Designing a minibinder for an Aerococcus DUF3284 protein

The target is a DUF3284 domain-containing protein from Aerococcus.

Target sequence: MQVERIYHITAEAFFLELKKLAINDFEVNTGEIFPSDQSLKGLKYIKNFGKNNANQARVEITKFEPFKIYESLIKSNRGSQVITYSIEEKDSNSIGVTYNEKLEDIDFFTKINYKLLLPFMKKRLKKNIENRLDYIADRAIESEDKVMGDKNEFSR

Starting binder: SSELEKLIKEMEKEMDPKVKKKFKEALDKLREMGMTDEELYEFLKSFYEVAKKSDNVPEFMEKQLDNLGDLLDYRKDFF

In silico complex, binder last:
Amino acid sequence: MQVERIYHITAEAFFLELKKLAINDFEVNTGEIFPSDQSLKGLKYIKNFGKNNANQARVEITKFEPFKIYESLIKSNRGSQVITYSIEEKDSNSIGVTYNEKLEDIDFFTKINYKLLLPFMKKRLKKNIENRLDYIADRAIESEDKVMGDKNEFSR
Amino acid sequence: SSELEKLIKEMEKEMDPKVKKKFKEALDKLREMGMTDEELYEFLKSFYEVAKKSDNVPEFMEKQLDNLGDLLDYRKDFF
Repeated sequence: MQVERIYHITAEAFFLELKKLAINDFEVNTGEIFPSDQSLKGLKYIKNFGKNNANQARVEITKFEPFKIYESLIKSNRGSQVITYSIEEKDSNSIGVTYNEKLEDIDFFTKINYKLLLPFMKKRLKKNIENRLDYIADRAIESEDKVMGDKNEFSR
Repeated sequence: SSELEKLIKEMEKEMDPKVKKKFKEALDKLREMGMTDEELYEFLKSFYEVAKKSDNVPEFMEKQLDNLGDLLDYRKDFF
């Protein structure tokens, strides 16, 4: 599944917000502090999910190209998921952000259930991804406004 | 919804009490995600049709429900 959005911010602002969210996710799930000045490439950790955090996934940051690409590989007992954020400069003051997710090595029942669910959930899944991208962009705008002292914001 | 209730009752004939509990929890999660009764009927009909092709419908449906629960939890917590 792929979703694209356009924002009137810098690639740096969006990417640095992605990095902050990724560091927070690492720290919440491990109890360890990650040095904020370091690349996340190759970082691995265990993330708990589900009722009472009963299920586990292994997360690896597989691509970390500042202001361009952020990619993670998430492995669980049901299969693997690859999530990629790609940032492209469009105009002098806008970026295109592409979110891509794909499933790999998924088990038999996941293939069946996902195929049955998708016709009913596709629009909701797309909306949830759009809301996540908008959240990241809104936080990035707040950070830019503080640094620049300028509240010029463009929305679509 | 009488058709949905009839289908649910028919599917429950394949389930012991533990599996019925998992089924009811999955229905609640699907409704929370915004499925209407009409959408839920069509989903469950297709869900059950897949299981009916198996050699052991009760066993297949239990595994199918276990997976469905995990999948719904995964989508909720990672997004």

Nothing here is measured: every structure and every effect on binding is a computed prediction.

In the starting binder, our first reference, Phe43 rests against target Leu116, Leu117 and Phe120, while the Gly34 and Phe79 backbones hydrogen-bond to target Arg124 and Arg132. Is this binder improved by Gly34Ser, Phe43Lys and Phe79Tyr? It appears not; predicted binding worsens sharply. No reliable complex emerges, perhaps because lysine brings charge to a greasy patch.

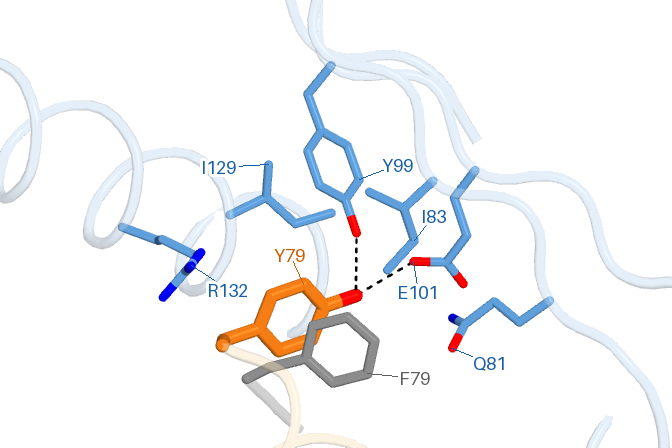
Phe79Tyr near target Gln81, Glu101 and Arg132, with the old side chain gray, the new orange and target residues blue. Dashes in these pictures mark polar contacts in a single prediction; the description keeps to bonds found in a majority of the models.

Binder Glu39 and Arg75 form salt bridges with target Arg124 and Glu101, and Asn67 hydrogen-bonds to target Asp107, Thr110 and Asn113. Are Glu39Ile, Asn67Trp and Arg75His a gain or a loss? A large predicted loss. The binder shifts and those links vanish. Tryptophan lies against target Arg78 and Tyr114, probably too bulky for asparagine's polar niche.

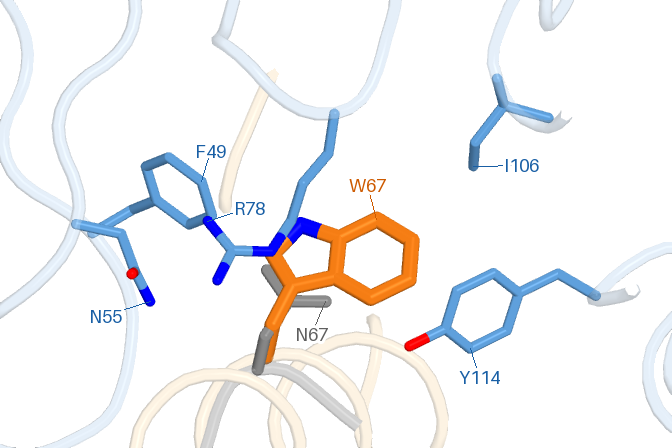
Asn67Trp near target Arg78 and Tyr114, with the old binder overlaid on the new pose.

Would binding stay the same with Glu42Gln, Tyr74Trp and Phe79Tyr, where the old residues touch target Phe120, Gln81 and Arg132 respectively? Yes, roughly, the model predicts. Gln42 keeps its contact, while Tyr79 only grazes the target. Trp74 loses a hydrogen bond to target Gln81 but reaches Ala57 and Ser76, which may compensate.

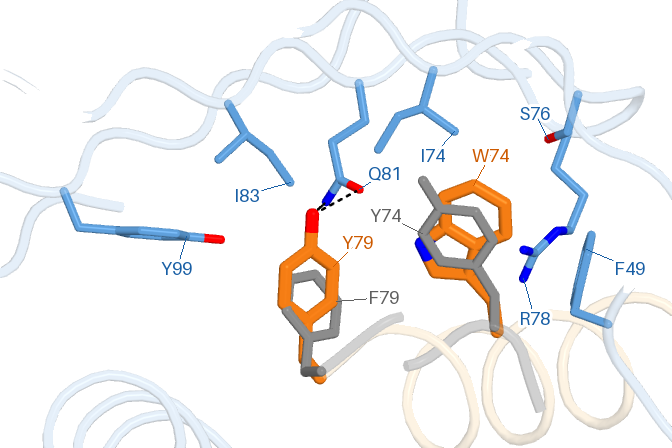
Tyr74Trp and Phe79Tyr near target Phe49, Ile74 and Gln81.

Binder Glu39 pairs with target Arg124, and Asp70 with target Arg78, which binder Asp66 skims. How do Glu39Leu, Asp66Trp and Asp70Gln look? Poor; modelled binding deteriorates greatly. Gln70 still meets target Arg78 and Trp66 adds little, but both salt bridges disappear, suggesting that these arginines prefer acidic partners.

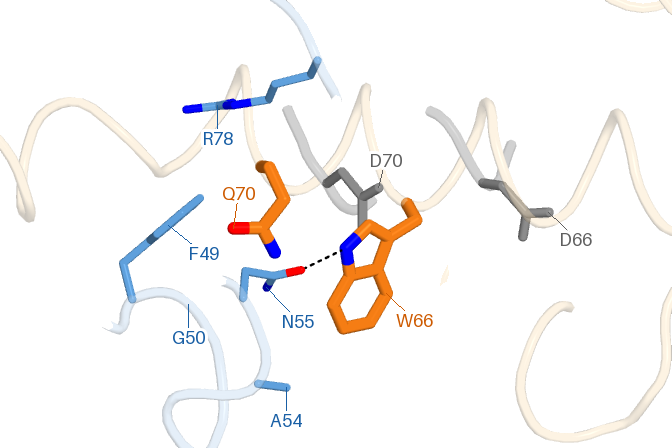
Asp70Gln and Asp66Trp near target Asn55 and Arg78.

Do Phe43Ser, Asn67Met and Asp70Tyr, replacing partners of target Leu117, Asn113 and Arg78 respectively, strengthen or weaken the complex? They are predicted to weaken it greatly. Tyr70 finds a hydrogen bond to target Ser76, but Ser43 reaches only target Phe120, and Met67 makes none of asparagine's hydrogen bonds. The losses likely outweigh the gain.

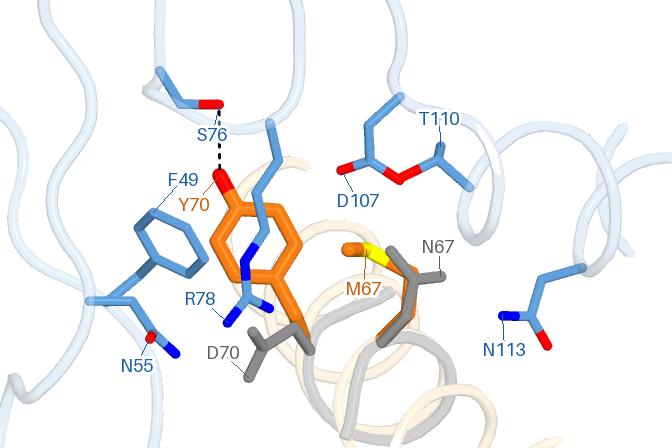
Asn67Met and Asp70Tyr near target Ser76, Arg78 and Thr110.

Is the binder improved by Asn67Trp and Arg75Thr, which replace polar partners of target Thr110 and Glu101? Apparently not; predicted binding is far worse. Thr75 has no lasting contact, and Trp67 leans on target Asn77, Arg78, Asp107 and Phe109. Extra surface seems a poor substitute for hydrogen bonds here.

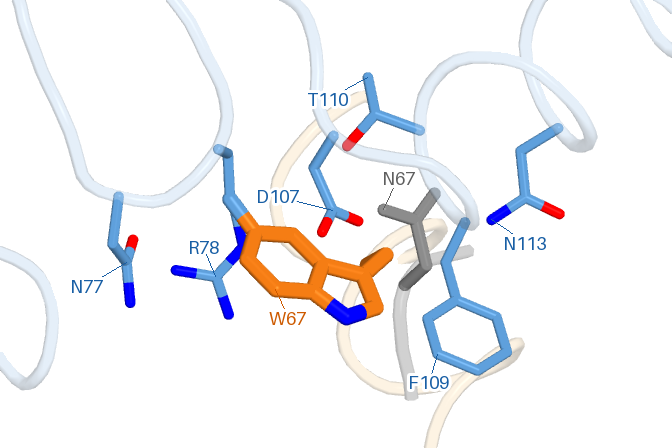
Asn67Trp near target Asn77, Asp107 and Phe109.

Binder Met35 touches target Phe120, and Phe60 nestles against target Phe108 and Phe109. Is Met35His with Phe60Ala a gain or a loss? A heavy computed loss, with no dependable placement of the binder. Both changes remove hydrophobic cover from aromatic rings, so either could be responsible.

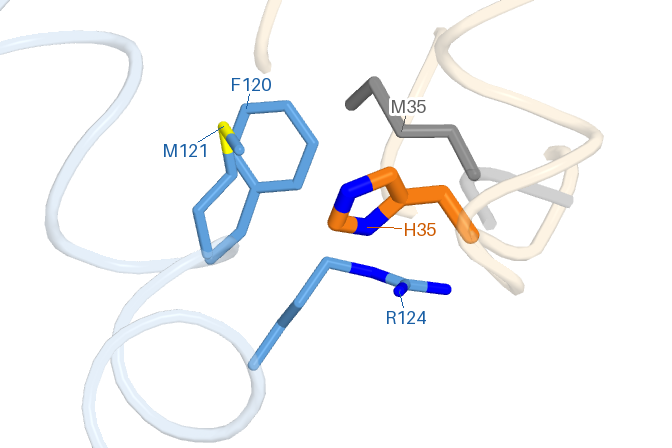
Met35His near target Phe120, Met121 and Arg124.

Binder Phe60 meets target Phe108 and Phe109, Leu68 meets target Asn113 and Leu117, and Arg75 pairs with target Glu101. Would binding hold with Phe60Leu, Leu68Phe and Arg75Pro? No, it is expected to fall steeply. The complex is too uncertain to read, though proline, lacking a backbone NH, may disrupt the binder's fourth helix.

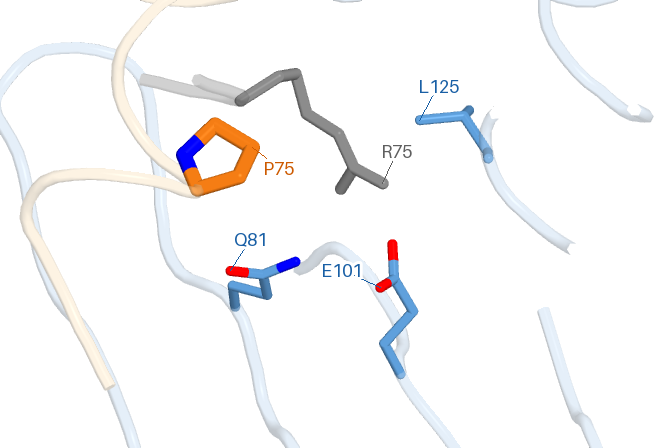
Arg75Pro, overlaid on the earlier pose, near target Gln81, Glu101 and Leu125.

How do Asn67Leu and Tyr74Phe look, given that the old side chains hydrogen-bond to target Thr110 and Gln81? Poor; predicted binding declines. Leu67 stays against target Arg78 and Phe109, and Phe74 against target Phe49 and Ile74. Since the shapes change little, the missing polar groups are the likely cause.

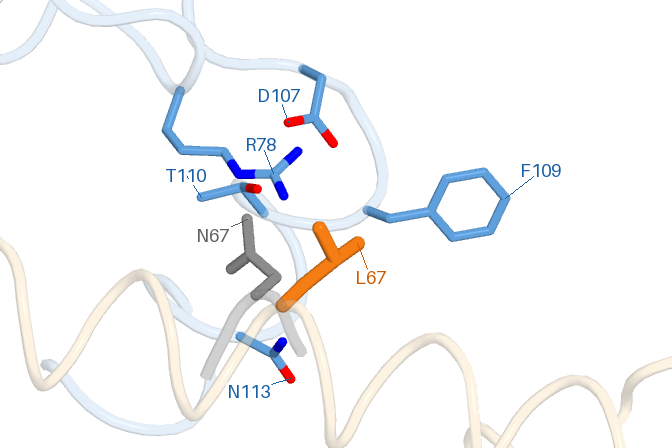
Asn67Leu near target Arg78, Phe109 and Thr110.

Binder Glu39 bridges to target Arg124, while Phe78 covers target Lys47, Phe49 and Ile74. Do Glu39Phe and Phe78Leu strengthen or weaken the complex? They weaken it, in the model. Phe39 keeps target Phe120 but forfeits the salt bridge, and Leu78 leaves the patch that the ring occupied. Either loss could matter.

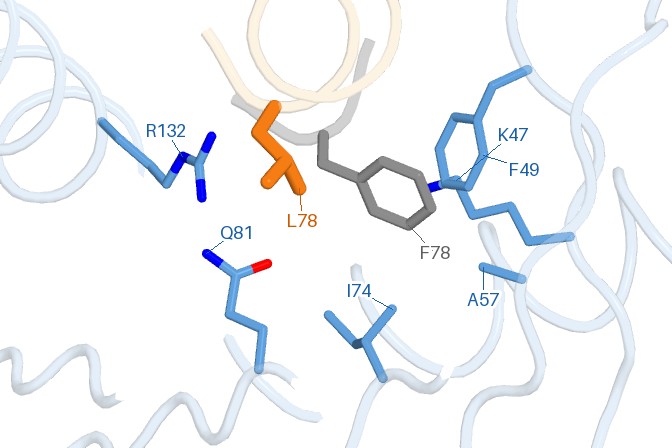
Phe78Leu near target Lys47, Phe49 and Ile74.

Binder Gln64 and Asn67 both meet target Phe109 and Asn113, and Asp77 bonds to the backbone of target Gly50. Is the binder improved by Gln64Asn, Asn67Ser and Asp77Glu? It appears so; predicted binding improves, and all three changes enter the reference. Asn64 adds a side-chain hydrogen bond to target Asn113, Ser67 keeps bonds to target Thr110 and Asn113, and the longer Glu77 forms a salt bridge with target Lys47. Adjusting reach while preserving polarity seems to help, though no change is tested alone.

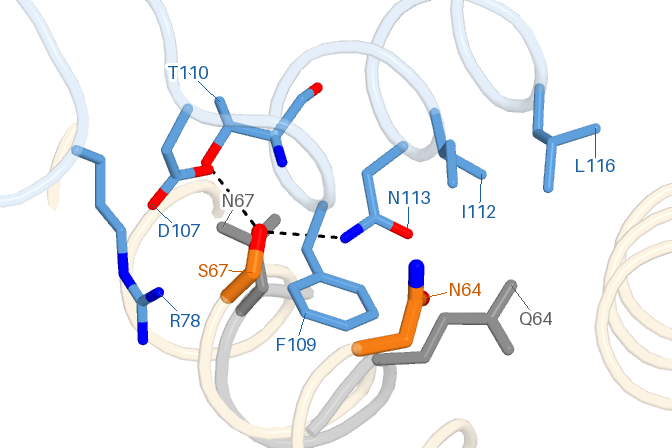
Asn67Ser and Gln64Asn near target Phe109, Thr110 and Asn113.

Binder Ser46 brushes target Leu116, Asp55 has no stable partner, and Lys63 touches target Phe109. Are Ser46Asn, Asp55Pro and Lys63Pro a gain or a loss? A predicted wash, so the reference stays. Their contacts are essentially unaltered, suggesting tolerant positions.

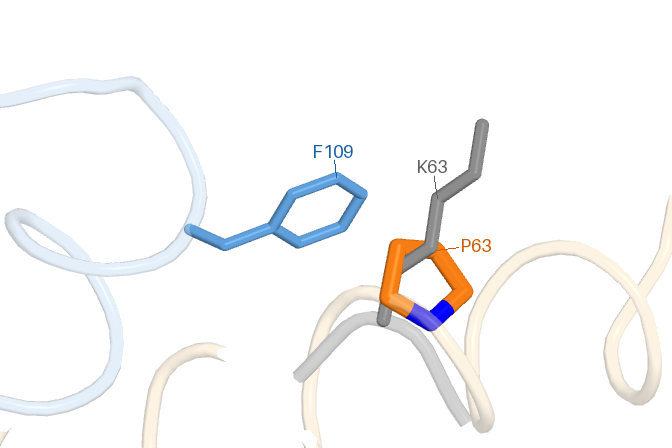
Lys63Pro beside target Phe109.

Would binding stay level with Phe47Met, Asn64Asp and Asp73Glu, where the old residues contact target Leu116, Asn113 and Phe49 respectively? No, it is predicted to decrease. Asp64 keeps its hydrogen bonds, but Met47 and Glu73 make only glancing contact, and binder Glu25 loses its salt bridge to target Lys51. Several small losses may add up.

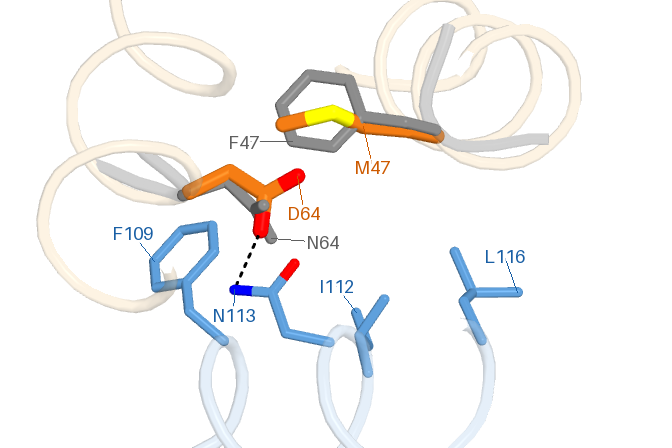
Asn64Asp and Phe47Met near target Asn113 and Leu116.

Binder Met33 lies against target Met121, Leu71 against target Asn113 and Tyr114, and Tyr74 against target Phe49, Ile74 and Gln81. How do Met33Glu, Leu71Asn and Tyr74Val look? Poor; computed binding drops. Glu33 and Asn71 hydrogen-bond to target Asn128 and Thr110, but leucine's contacts go and Val74 retains only target Phe49. Thinner hydrophobic contact is a plausible cause.

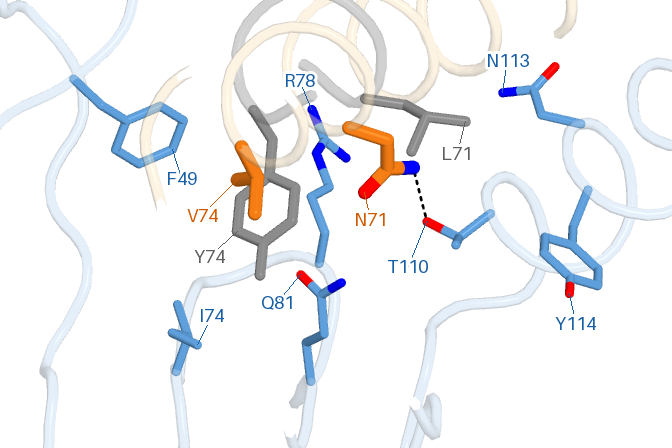
Tyr74Val and Leu71Asn near target Phe49, Thr110 and Tyr114.

In the current reference, Arg75 and Phe79 both rest on target Leu125. Do Arg75Ile and Phe79Tyr strengthen or weaken the complex? They strengthen it, by prediction, and both join the reference. Ile75 hardly reaches the target, but Tyr79 hydrogen-bonds to target Gln81 and Glu101 while lying against Leu125 and Ile129. The same tyrosine makes no such bonds in earlier trials, so removing the arginine may give its hydroxyl room.

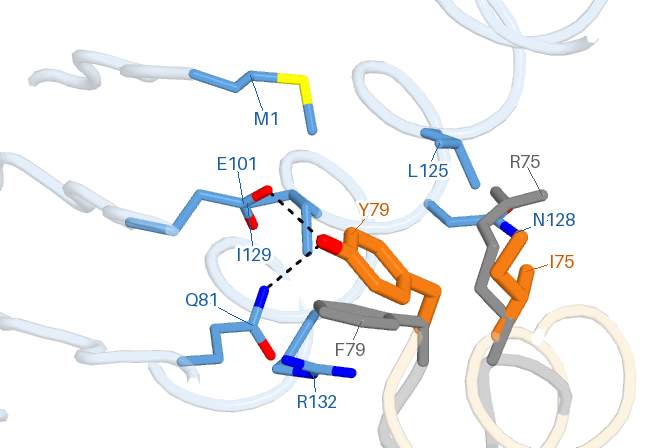
Phe79Tyr and Arg75Ile near target Gln81, Glu101 and Leu125.

Is the binder improved by Phe43Ser and Leu68Pro, at two positions that both touch target Leu117? It appears not; predicted binding is far weaker, with no convincing complex. Serine probably strips hydrophobic contact, while proline may distort the fourth helix.

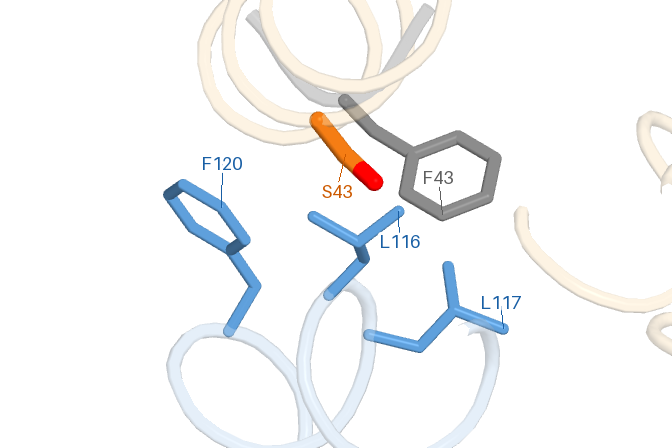
Phe43Ser near target Leu116, Leu117 and Phe120.

Binder Glu25 and Glu77 pair with target Lys51 and Lys47, while binder Lys29 has no regular partner. Are Glu25Asp, Lys29Met and Glu77Asp a gain or a loss? Neither, the model suggests, and the reference stands. Both salt bridges go, but Asp77 bonds to the backbone of target Gly50. These bridges seem dispensable.

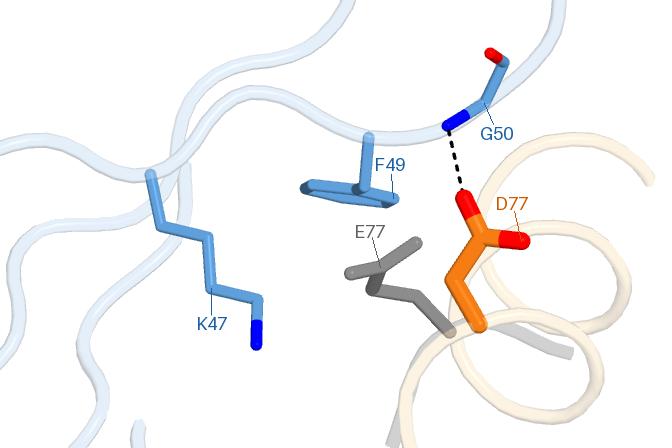
Glu77Asp near target Lys47, Phe49 and Gly50.

Binder Asn64 bonds to target Asn113, Leu68 covers target Leu117, and Ile75 skims target Leu125. Would binding be unchanged by Asn64Asp, Leu68Lys and Ile75Thr? No, it is predicted to plunge. There is no trustworthy structure to explain why, but burying lysine's charge is a likely contributor.

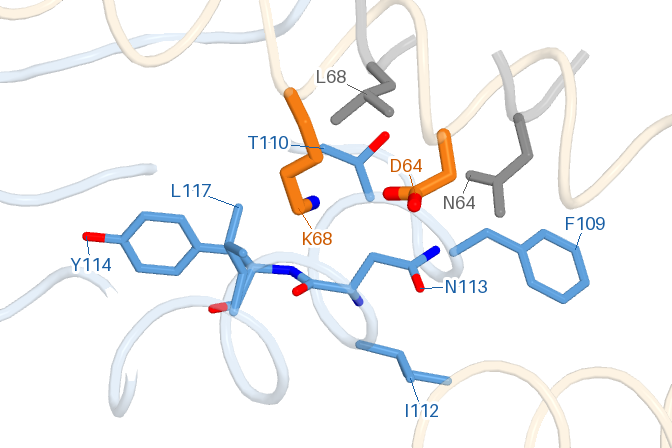
Asn64Asp and Leu68Lys near target Asn113 and Leu117.

How do Leu30Trp and Tyr79Leu look, when Leu30 grazes target Leu117 and Tyr79 bonds to target Gln81 and Glu101? Very poor; modelled binding falls sharply. Trp30 holds no target contact, and Leu79 moves to target Leu21, Ala22 and Ser72. Losing the tyrosine anchor probably hurts, though tryptophan could also disturb the binder's fold.

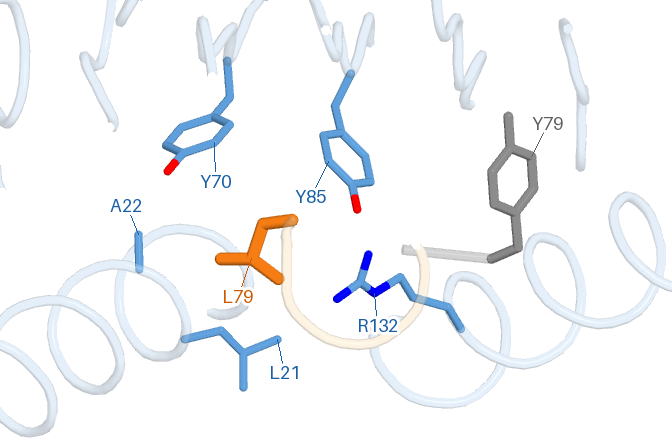
Tyr79Leu near target Leu21 and Ala22, with the old binder overlaid on the new pose.

The best design carries Gln64Asn, Asn67Ser, Arg75Ile, Asp77Glu and Phe79Tyr. Its interface is confidently modelled, and it is predicted to bind far better than the start.

Final binder: SSELEKLIKEMEKEMDPKVKKKFKEALDKLREMGMTDEELYEFLKSFYEVAKKSDNVPEFMEKNLDSLGDLLDYIKEFY

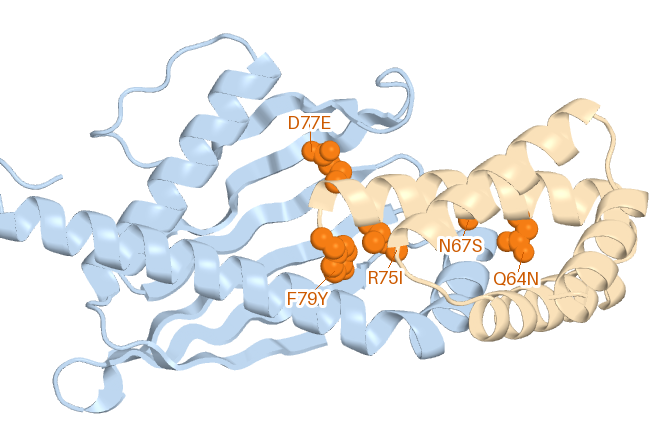
The final complex, with the target pale blue, the binder pale orange and changed side chains as orange spheres.

The predictions favor hydrophobic binder residues along the target's helical face, from Phe108 to Met121: Met35, Phe43, Phe60, Leu68 and Leu71. Among them belong compact polar side chains, Asn64 and Ser67, which together hydrogen-bond to target Asn113 and Thr110. Acids at binder positions 39 and 70 suit target Arg124 and Arg78. Over the target's strands, the preference is for aromatic Tyr74, Phe78 and Tyr79, with Ile75 alongside and hydroxyls reaching target Gln81 and Glu101.

The predictions disfavor bulky or greasy residues at binder position 67, lysine at 43 or 68, proline at 68 or 75, shrinking the aromatic anchors and neutralizing those two acids. Because every trial combines changes, each preference is an inference from the overall pattern.